Antibody Fv design against Elastase-1

A tryptophan, set in a helix among many charged residues, is the most distinctive feature of this site on Elastase-1. All structures and binding changes described here were predicted by computation, and none was checked by measurement.

Target sequence: MAESRIVNEPRSKNPLVKAIRELLEHRALWLYLLTDEAAKAGADPAAFAPAAVKRCGLFQGAELVAKGGGTNSLKSLKKGLFGKPAQMVFEMDVKDVQDDRFELEFHYCPLVKAWQKQGCTDEEISNLCDWAMCGDRGIGEAYGCDLDLPKTIARGDDVCHLIYHR

Starting Fv, heavy and light chains: VH: QVQLKQSGPGLVAPSQSLSITCTVSGFSSNSFGASWVRQPPGKGLEWLGVIYTGGDTDYNSALKSRLTISKDNSKSQVFLKMNSLQSEDTARYYCASFSSLRPVMQYWGQGTSVTVSA VL: DVLMTQSPLSLPVSLGDQASISCRSSQSLETEYGHYYLEWYLQKPGQSPKLLIYKLSELYSGVPNRFSGSGSGTDFTLKISRVEAEDLGVYYCFQKTYTPHTFGGGTKLEIK

Here is the predicted structure of the unmutated complex.
């Protein structure tokens, strides 16, 4: 019996949400294929992938801060990055939004879905998710915040549980 | 380059415990997993278990009650402990490591010869 | 547990011959999206095993392309297009679709 500990099925079938999910799947595919090809070439992806993805997050975060008027308020982060389209795509449940604390849950992850489609094992998916979350840590850093991830779908939890805080 | 060095426990009395340490170099300290495999003299390979990069484990079902696999990321070490050894546990014990993205047994230690004598 | 049965037990060849080694599983190794977590290892005398092929047909880094893996369902094959002296040893298939992970019994490739 082939068993995966990862449960990741979308509830929504909305065509526009599906289209956005496909773009995110394409991004996730690049992360996987580049790191896999680096491994084939004898490199250790863990030596560079977290740093590369975090740099991406720092660039995104700086742009979001600037577009929000230079504020480091996490209300501005929620407005700029976690609006209704993102909430529909990841099936988010926003728990708490303050200037210095922002807590939410994801019930679906299109990045994990892309890696499942590639035949990645549960372990590969867990590690790819850890690297991908370095982007969200970089975004948090641009706002002067840390990101806690007590639960992730990629580790077999029922949700991704994100807590930005300072 | 990735290298695995195993400790050499030698001779073990029946009913005693076996402990083997596998020291891994060449990976980043938090991005490796490891498997343990044994080979009785003149026989084939037998998978014992695995510890994943995140620390979860899976074990050979026949040996599960006697096995513990653990690791210390800060020292880049993986540990095998097996209790209640019997003569049929005489074998060469291998550790094999893998990167987080390539979870296959790509790097192997030299093996540790373990003899259980009555 | 998934039983992995290899045949033949011993395969005598001449250098330059093609060789085929069979591995059969007691149940299908196909995952939800049609992938297989099947691997092949070579153990030369006095050495640790070496990975040759993973995910059914992917050659590991540095493995010559005279090696190929194939199969589906419960039936899997390792082929060597032209056997060289360095290819001699015992070949093991290994499945990771199910826990516990299991090796086949081995096939010895040796000179006639």

Numbering is sequential along each chain and follows no antibody scheme. Binder residues are marked heavy-chain or light-chain. At the start, heavy-chain L101 lay against that tryptophan, target W131, while the light chain's CDR-L1 followed target Q116 to T121. Each round was compared with the best design so far, called the reference.

Round 1. Heavy-chain S100N came with light-chain Y33W and H35Q. The serine had hydrogen-bonded through its backbone to target N127, the tyrosine had rested on Q116 and K117, and the histidine had bonded to the K117 and G119 backbone. The calculation strongly disfavored the set. No reliable pose emerged, so the blame could not be placed on any one change.

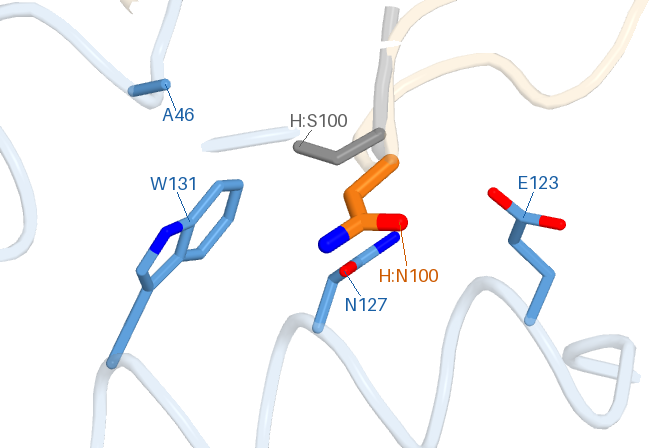
Heavy-chain S100N, overlaid on the earlier pose near target A46, E123, N127 and W131, with the old side chain gray, the new one orange and target residues blue. Here and below, any dashes link polar atoms that lie close in one sampled model; some don't hold up in repeat predictions, and the text doesn't count them.

Round 2. Light-chain H35Y replaced the CDR-L1 histidine that bonded to the backbone of target K117 and G119 and lay against Q118 and G119. The modelled interface improved, and this design became the reference. Tyrosine kept the packing and hydrogen-bonded to the Q118 backbone instead. Its larger ring and longer reach may have suited this exposed helix end.

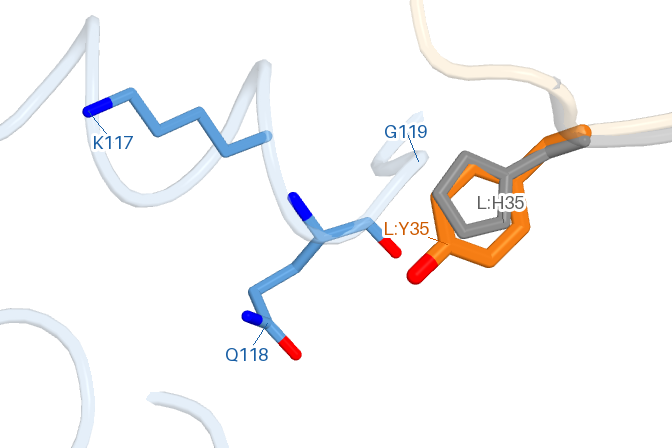
Light-chain H35Y beside target K117, Q118 and G119.

Round 3. Heavy-chain S29Y altered a CDR-H1 serine that hydrogen-bonded to target D44 through both backbone and side chain and touched A46. The change was predicted to weaken binding and was dropped. Tyrosine found no lasting contact, probably because it could not fit where the short serine had met the aspartate.

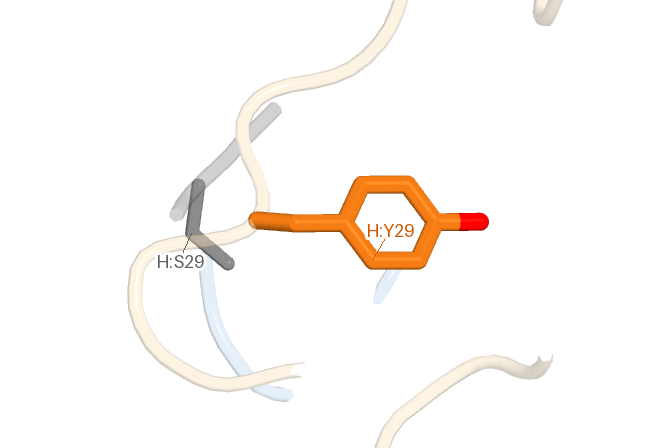
Heavy-chain S29Y, with the old binder overlaid on the new pose and no target residue near enough to draw.

Round 4. Heavy-chain G54Y put a ring on a CDR-H2 glycine that only grazed target E123. The calculation disfavored it, and the reference stood. The tyrosine bonded to target R5 and R155 and lay against E123 and S126, gains that do not explain the outcome. The loop may have needed glycine's backbone freedom.

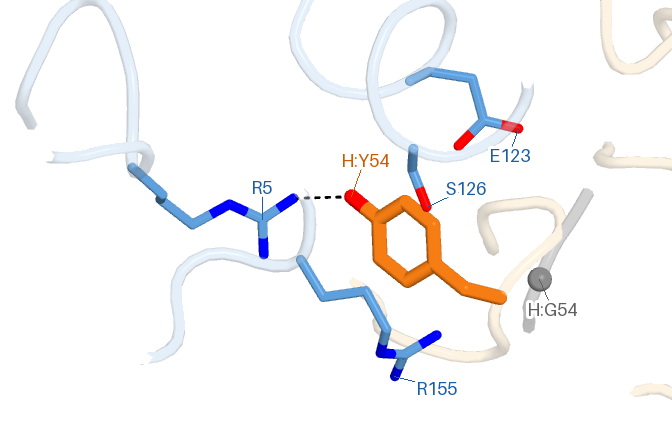
Heavy-chain G54Y among target R5, E123, S126 and R155.

Round 5. Heavy-chain S100P changed the CDR-H3 serine that touched target N127 and bonded to it through the backbone. Predicted binding strengthened greatly, making this the new reference. Proline kept the bond and added packing on W131, although heavy-chain L101 lost touch with target P45. The nonpolar proline ring likely suited the tryptophan and may also have stiffened the loop in a useful shape.

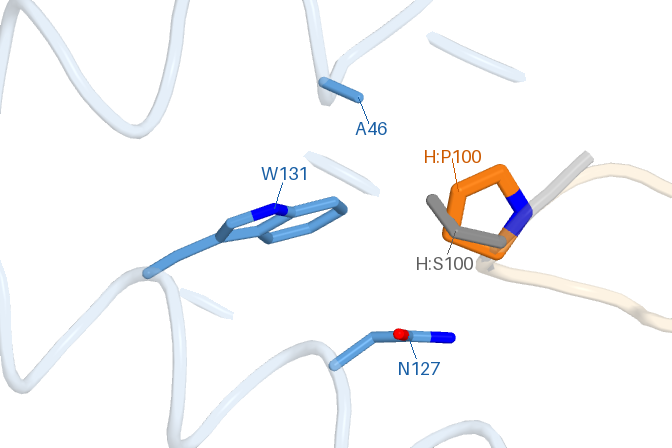
Heavy-chain S100P with target A46, N127 and W131.

Round 6. Heavy-chain S29N was combined with light-chain T31W and Y98W. The serine had bonded to target D44, the threonine had touched A2, and the tyrosine had covered M1 to E3, bonding to the M1 backbone. The modelled interface deteriorated sharply, and the set was discarded. The asparagine bonded to the A46 backbone instead, and both tryptophans lay on the target's N-terminus, without the M1 bond. Heavy-chain L101 and R102 also lost their packing on target D36 and K40, so the added bulk may have shifted the Fv.

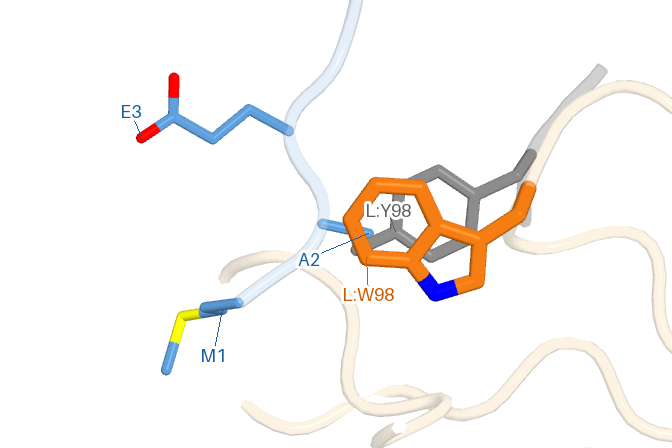
Light-chain Y98W near target M1, A2 and E3.

Round 7. Heavy-chain F98S removed a CDR-H3 ring that rested against target E123. It was predicted to weaken binding substantially and was not kept. Serine made no stable contact, and heavy-chain S29 lost its hold on target D44 and A46. A large side chain seemed necessary to fill the space beside E123 and perhaps to support the loop.

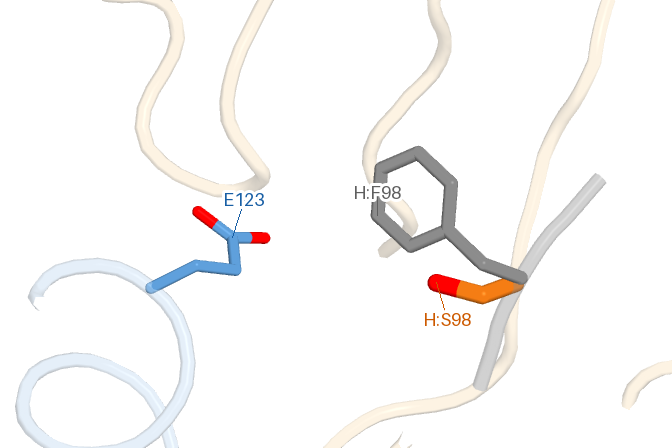
Heavy-chain F98S and target E123.

Round 8. Heavy-chain P103D replaced a CDR-H3 proline lying against target E123 and E124. The modelled interface was essentially unchanged, so the reference stayed. Aspartate kept that packing and hydrogen-bonded to T121 and, through its backbone, to E124. The cost of placing an acid beside these glutamates may have cancelled the gain.

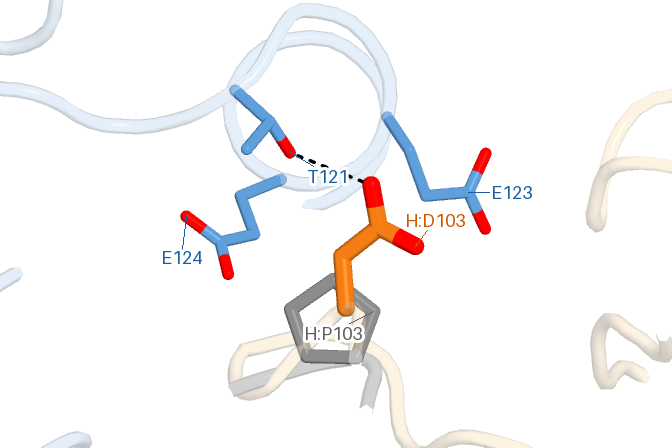
Heavy-chain P103D beside target T121, E123 and E124.

Round 9. Heavy-chain T53E and R102M came with light-chain Y33S. The threonine had hydrogen-bonded to target E123, the arginine had bonded to A39 and E124 and touched K40, and the tyrosine had covered Q116 and K117. The calculation heavily disfavored the combination, which was set aside. It gave no dependable pose. Repulsion between the new glutamate and E123 was plausible, but the other changes also removed useful chemistry.

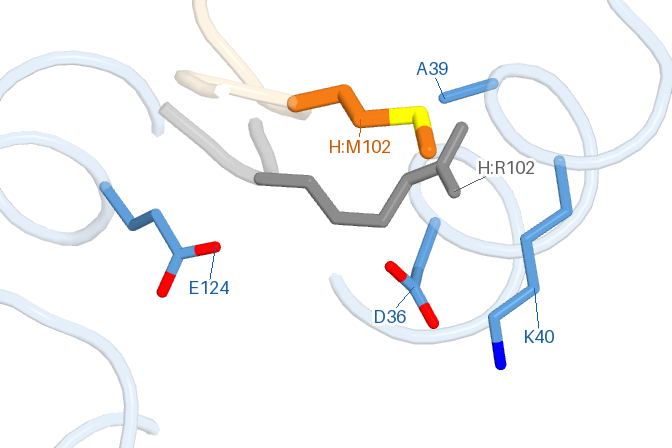
Heavy-chain R102M with target D36, A39, K40 and E124.

Round 10. Heavy-chain F27L and T53D were joined by light-chain Y37F. The phenylalanine had brushed target D44, the threonine had bonded to E123, and the tyrosine had bonded to the G119 and C120 backbone. Predicted binding weakened greatly, leaving the reference in place. Again the pose was uncertain. An acid facing E123 and the loss of the tyrosine hydroxyl were both suspects, though neither was tested alone.

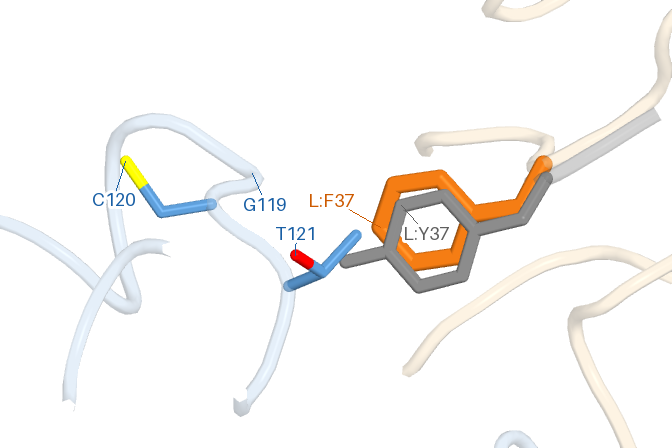
Light-chain Y37F near target G119, C120 and T121.

Round 11. Heavy-chain Y52K exchanged a CDR-H2 ring resting on target E123 for a positive charge. The modelled interface deteriorated markedly, and the change was dropped. Lysine formed no salt bridge with E123 and instead sat near target R5, while heavy-chain S29 lost its bonds to D44. Lost ring packing and repulsion from the arginine probably both contributed.

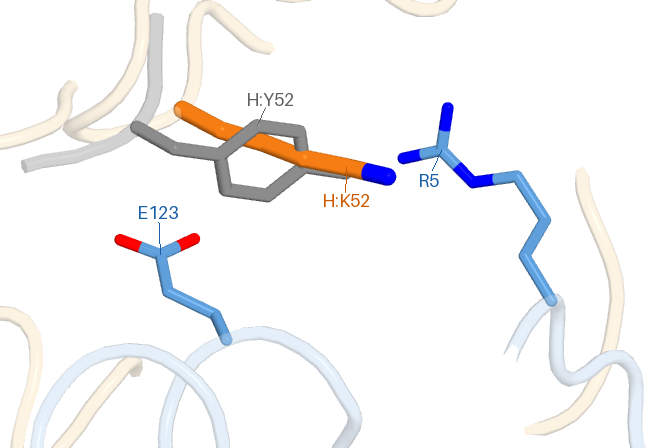
Heavy-chain Y52K with target R5 and E123.

Round 12. Heavy-chain D58Y, F98W and P103D were made together. The aspartate had formed a salt bridge with target R5, the phenylalanine had touched E123, and the proline had touched E123 and E124. The set was favored by the calculation and became the reference. The tyrosine hydrogen-bonded to R5, the tryptophan to E123, and the new aspartate to T121 and E124. Heavy-chain S28 took over from S29 at target D44 and A46. Since P103D alone had been neutral, the gain probably involved one or both aromatic changes, with tryptophan offering E123 a donor as well as bulk.

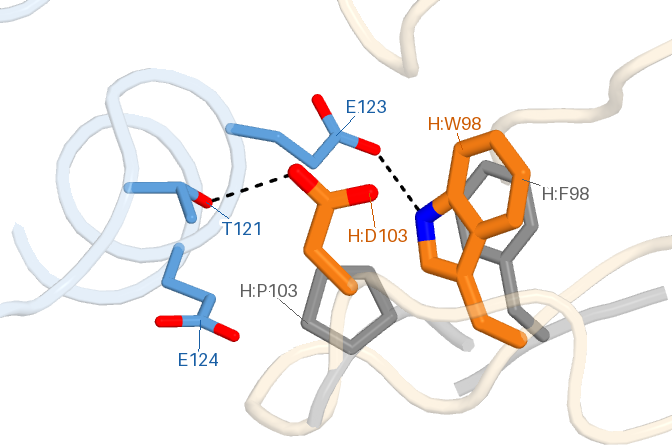
Heavy-chain P103D and F98W beside target T121, E123 and E124.

Round 13. Heavy-chain P100L came with light-chain T31N and K96N. The proline had lain against target N127 and W131, the threonine had touched E3, and the lysine had grazed T121. The calculation strongly disfavored this design, and it was not carried forward. Leucine kept the proline's contacts and added A46, light-chain N31 touched target A2, and light-chain N96 made no lasting contact. These small shifts hardly explain the loss. Giving up proline's rigidity was one possible cause.

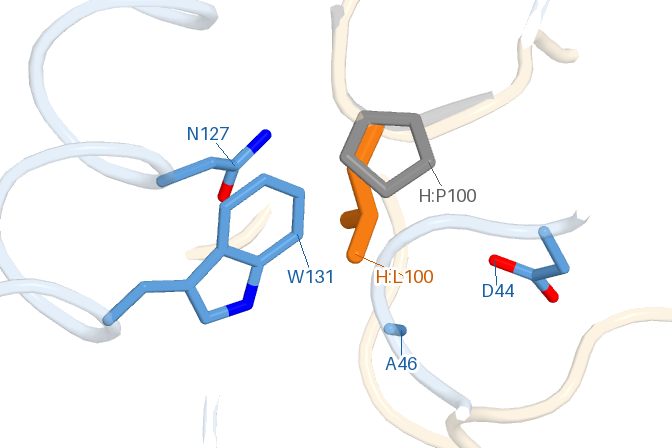
Heavy-chain P100L among target D44, A46, N127 and W131.

Round 14. Heavy-chain G54S and D56T were combined with light-chain T99N. The glycine had made no stable contact, the aspartate had formed a salt bridge with target R5, and the threonine had brushed M1. The set was predicted to weaken binding, so the reference held. The new serine and asparagine only skimmed E123 and E3, respectively, and heavy-chain T56 met R5 with a neutral hydrogen bond. Losing the charge pair or the glycine could have been responsible.

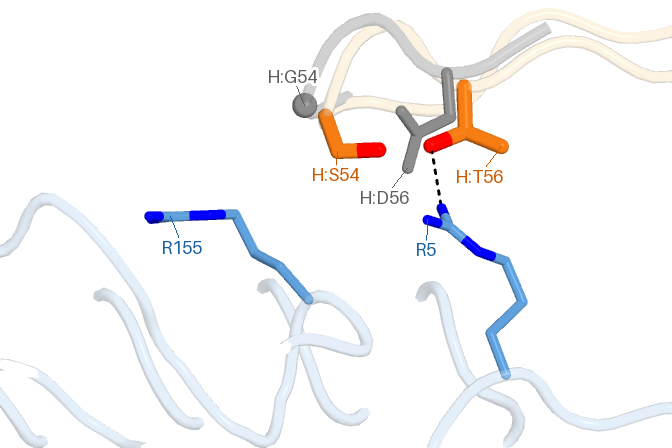
Heavy-chain D56T and G54S with target R5 and R155.

Round 15. Heavy-chain G54L added a branched side chain to the CDR-H2 glycine, which had no settled target contact. The modelled interface deteriorated, and the glycine stayed. Leucine reached target R155, while heavy-chain S28 lost touch with A46. As with tyrosine here, extra contact did not help, which again suggested a backbone preference for glycine.

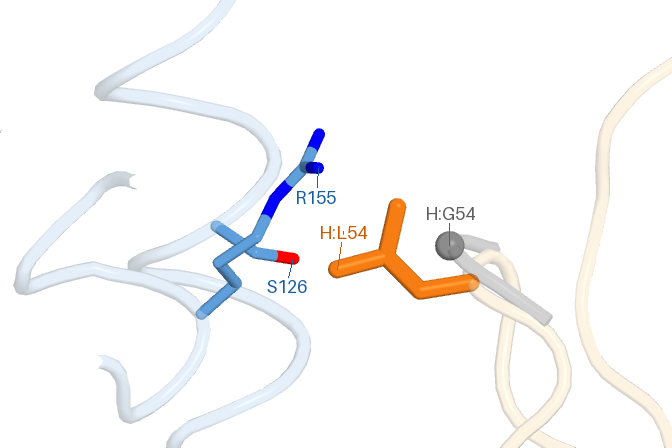
Heavy-chain G54L near target S126 and R155.

The best design was the reference from round 12, carrying light-chain H35Y and heavy-chain D58Y, F98W, S100P and P103D. Its interface was modelled with confidence, and it was predicted to bind far better than the start.

Final sequence: VH: QVQLKQSGPGLVAPSQSLSITCTVSGFSSNSFGASWVRQPPGKGLEWLGVIYTGGDTYYNSALKSRLTISKDNSKSQVFLKMNSLQSEDTARYYCASWSPLRDVMQYWGQGTSVTVSA VL: DVLMTQSPLSLPVSLGDQASISCRSSQSLETEYGYYYLEWYLQKPGQSPKLLIYKLSELYSGVPNRFSGSGSGTDFTLKISRVEAEDLGVYYCFQKTYTPHTFGGGTKLEIK

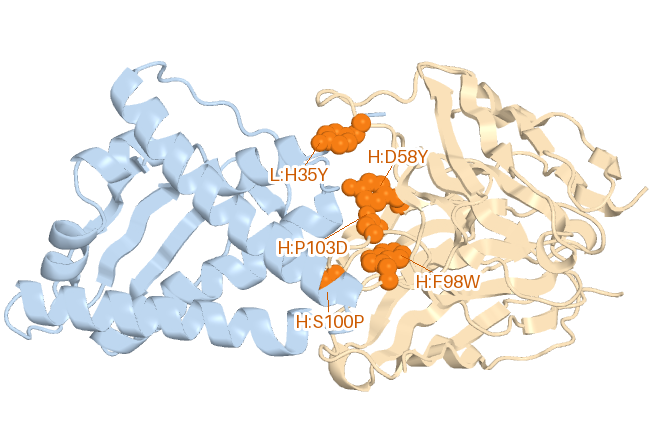
The final complex, with the target pale blue, the binder pale orange and side chains that differ from the start shown as orange spheres.

For this target, the predictions favored nonpolar side chains against W131, namely heavy-chain P100 and L101, with a backbone bond to N127. Around target E123 they favored aromatic rings at heavy-chain 52 and 98 and a neutral donor, threonine, at 53. Along target Q116 to T121, the favored design used light-chain tyrosines 33, 35 and 37, which combined packing with hydrogen bonds, many to exposed backbone. Heavy-chain D56 and Y58 met target R5, light-chain K55 paired with E124, and a small CDR-H1 serine served D44. Heavy-chain 103 accepted either proline or aspartate.

The predictions argued against replacing heavy-chain G54, shrinking heavy-chain 98, or putting lysine at heavy-chain 52 or tyrosine at heavy-chain 29. Acids at heavy-chain 53 and tryptophans against the target's N-terminus were also disfavored, though only in combination with other changes.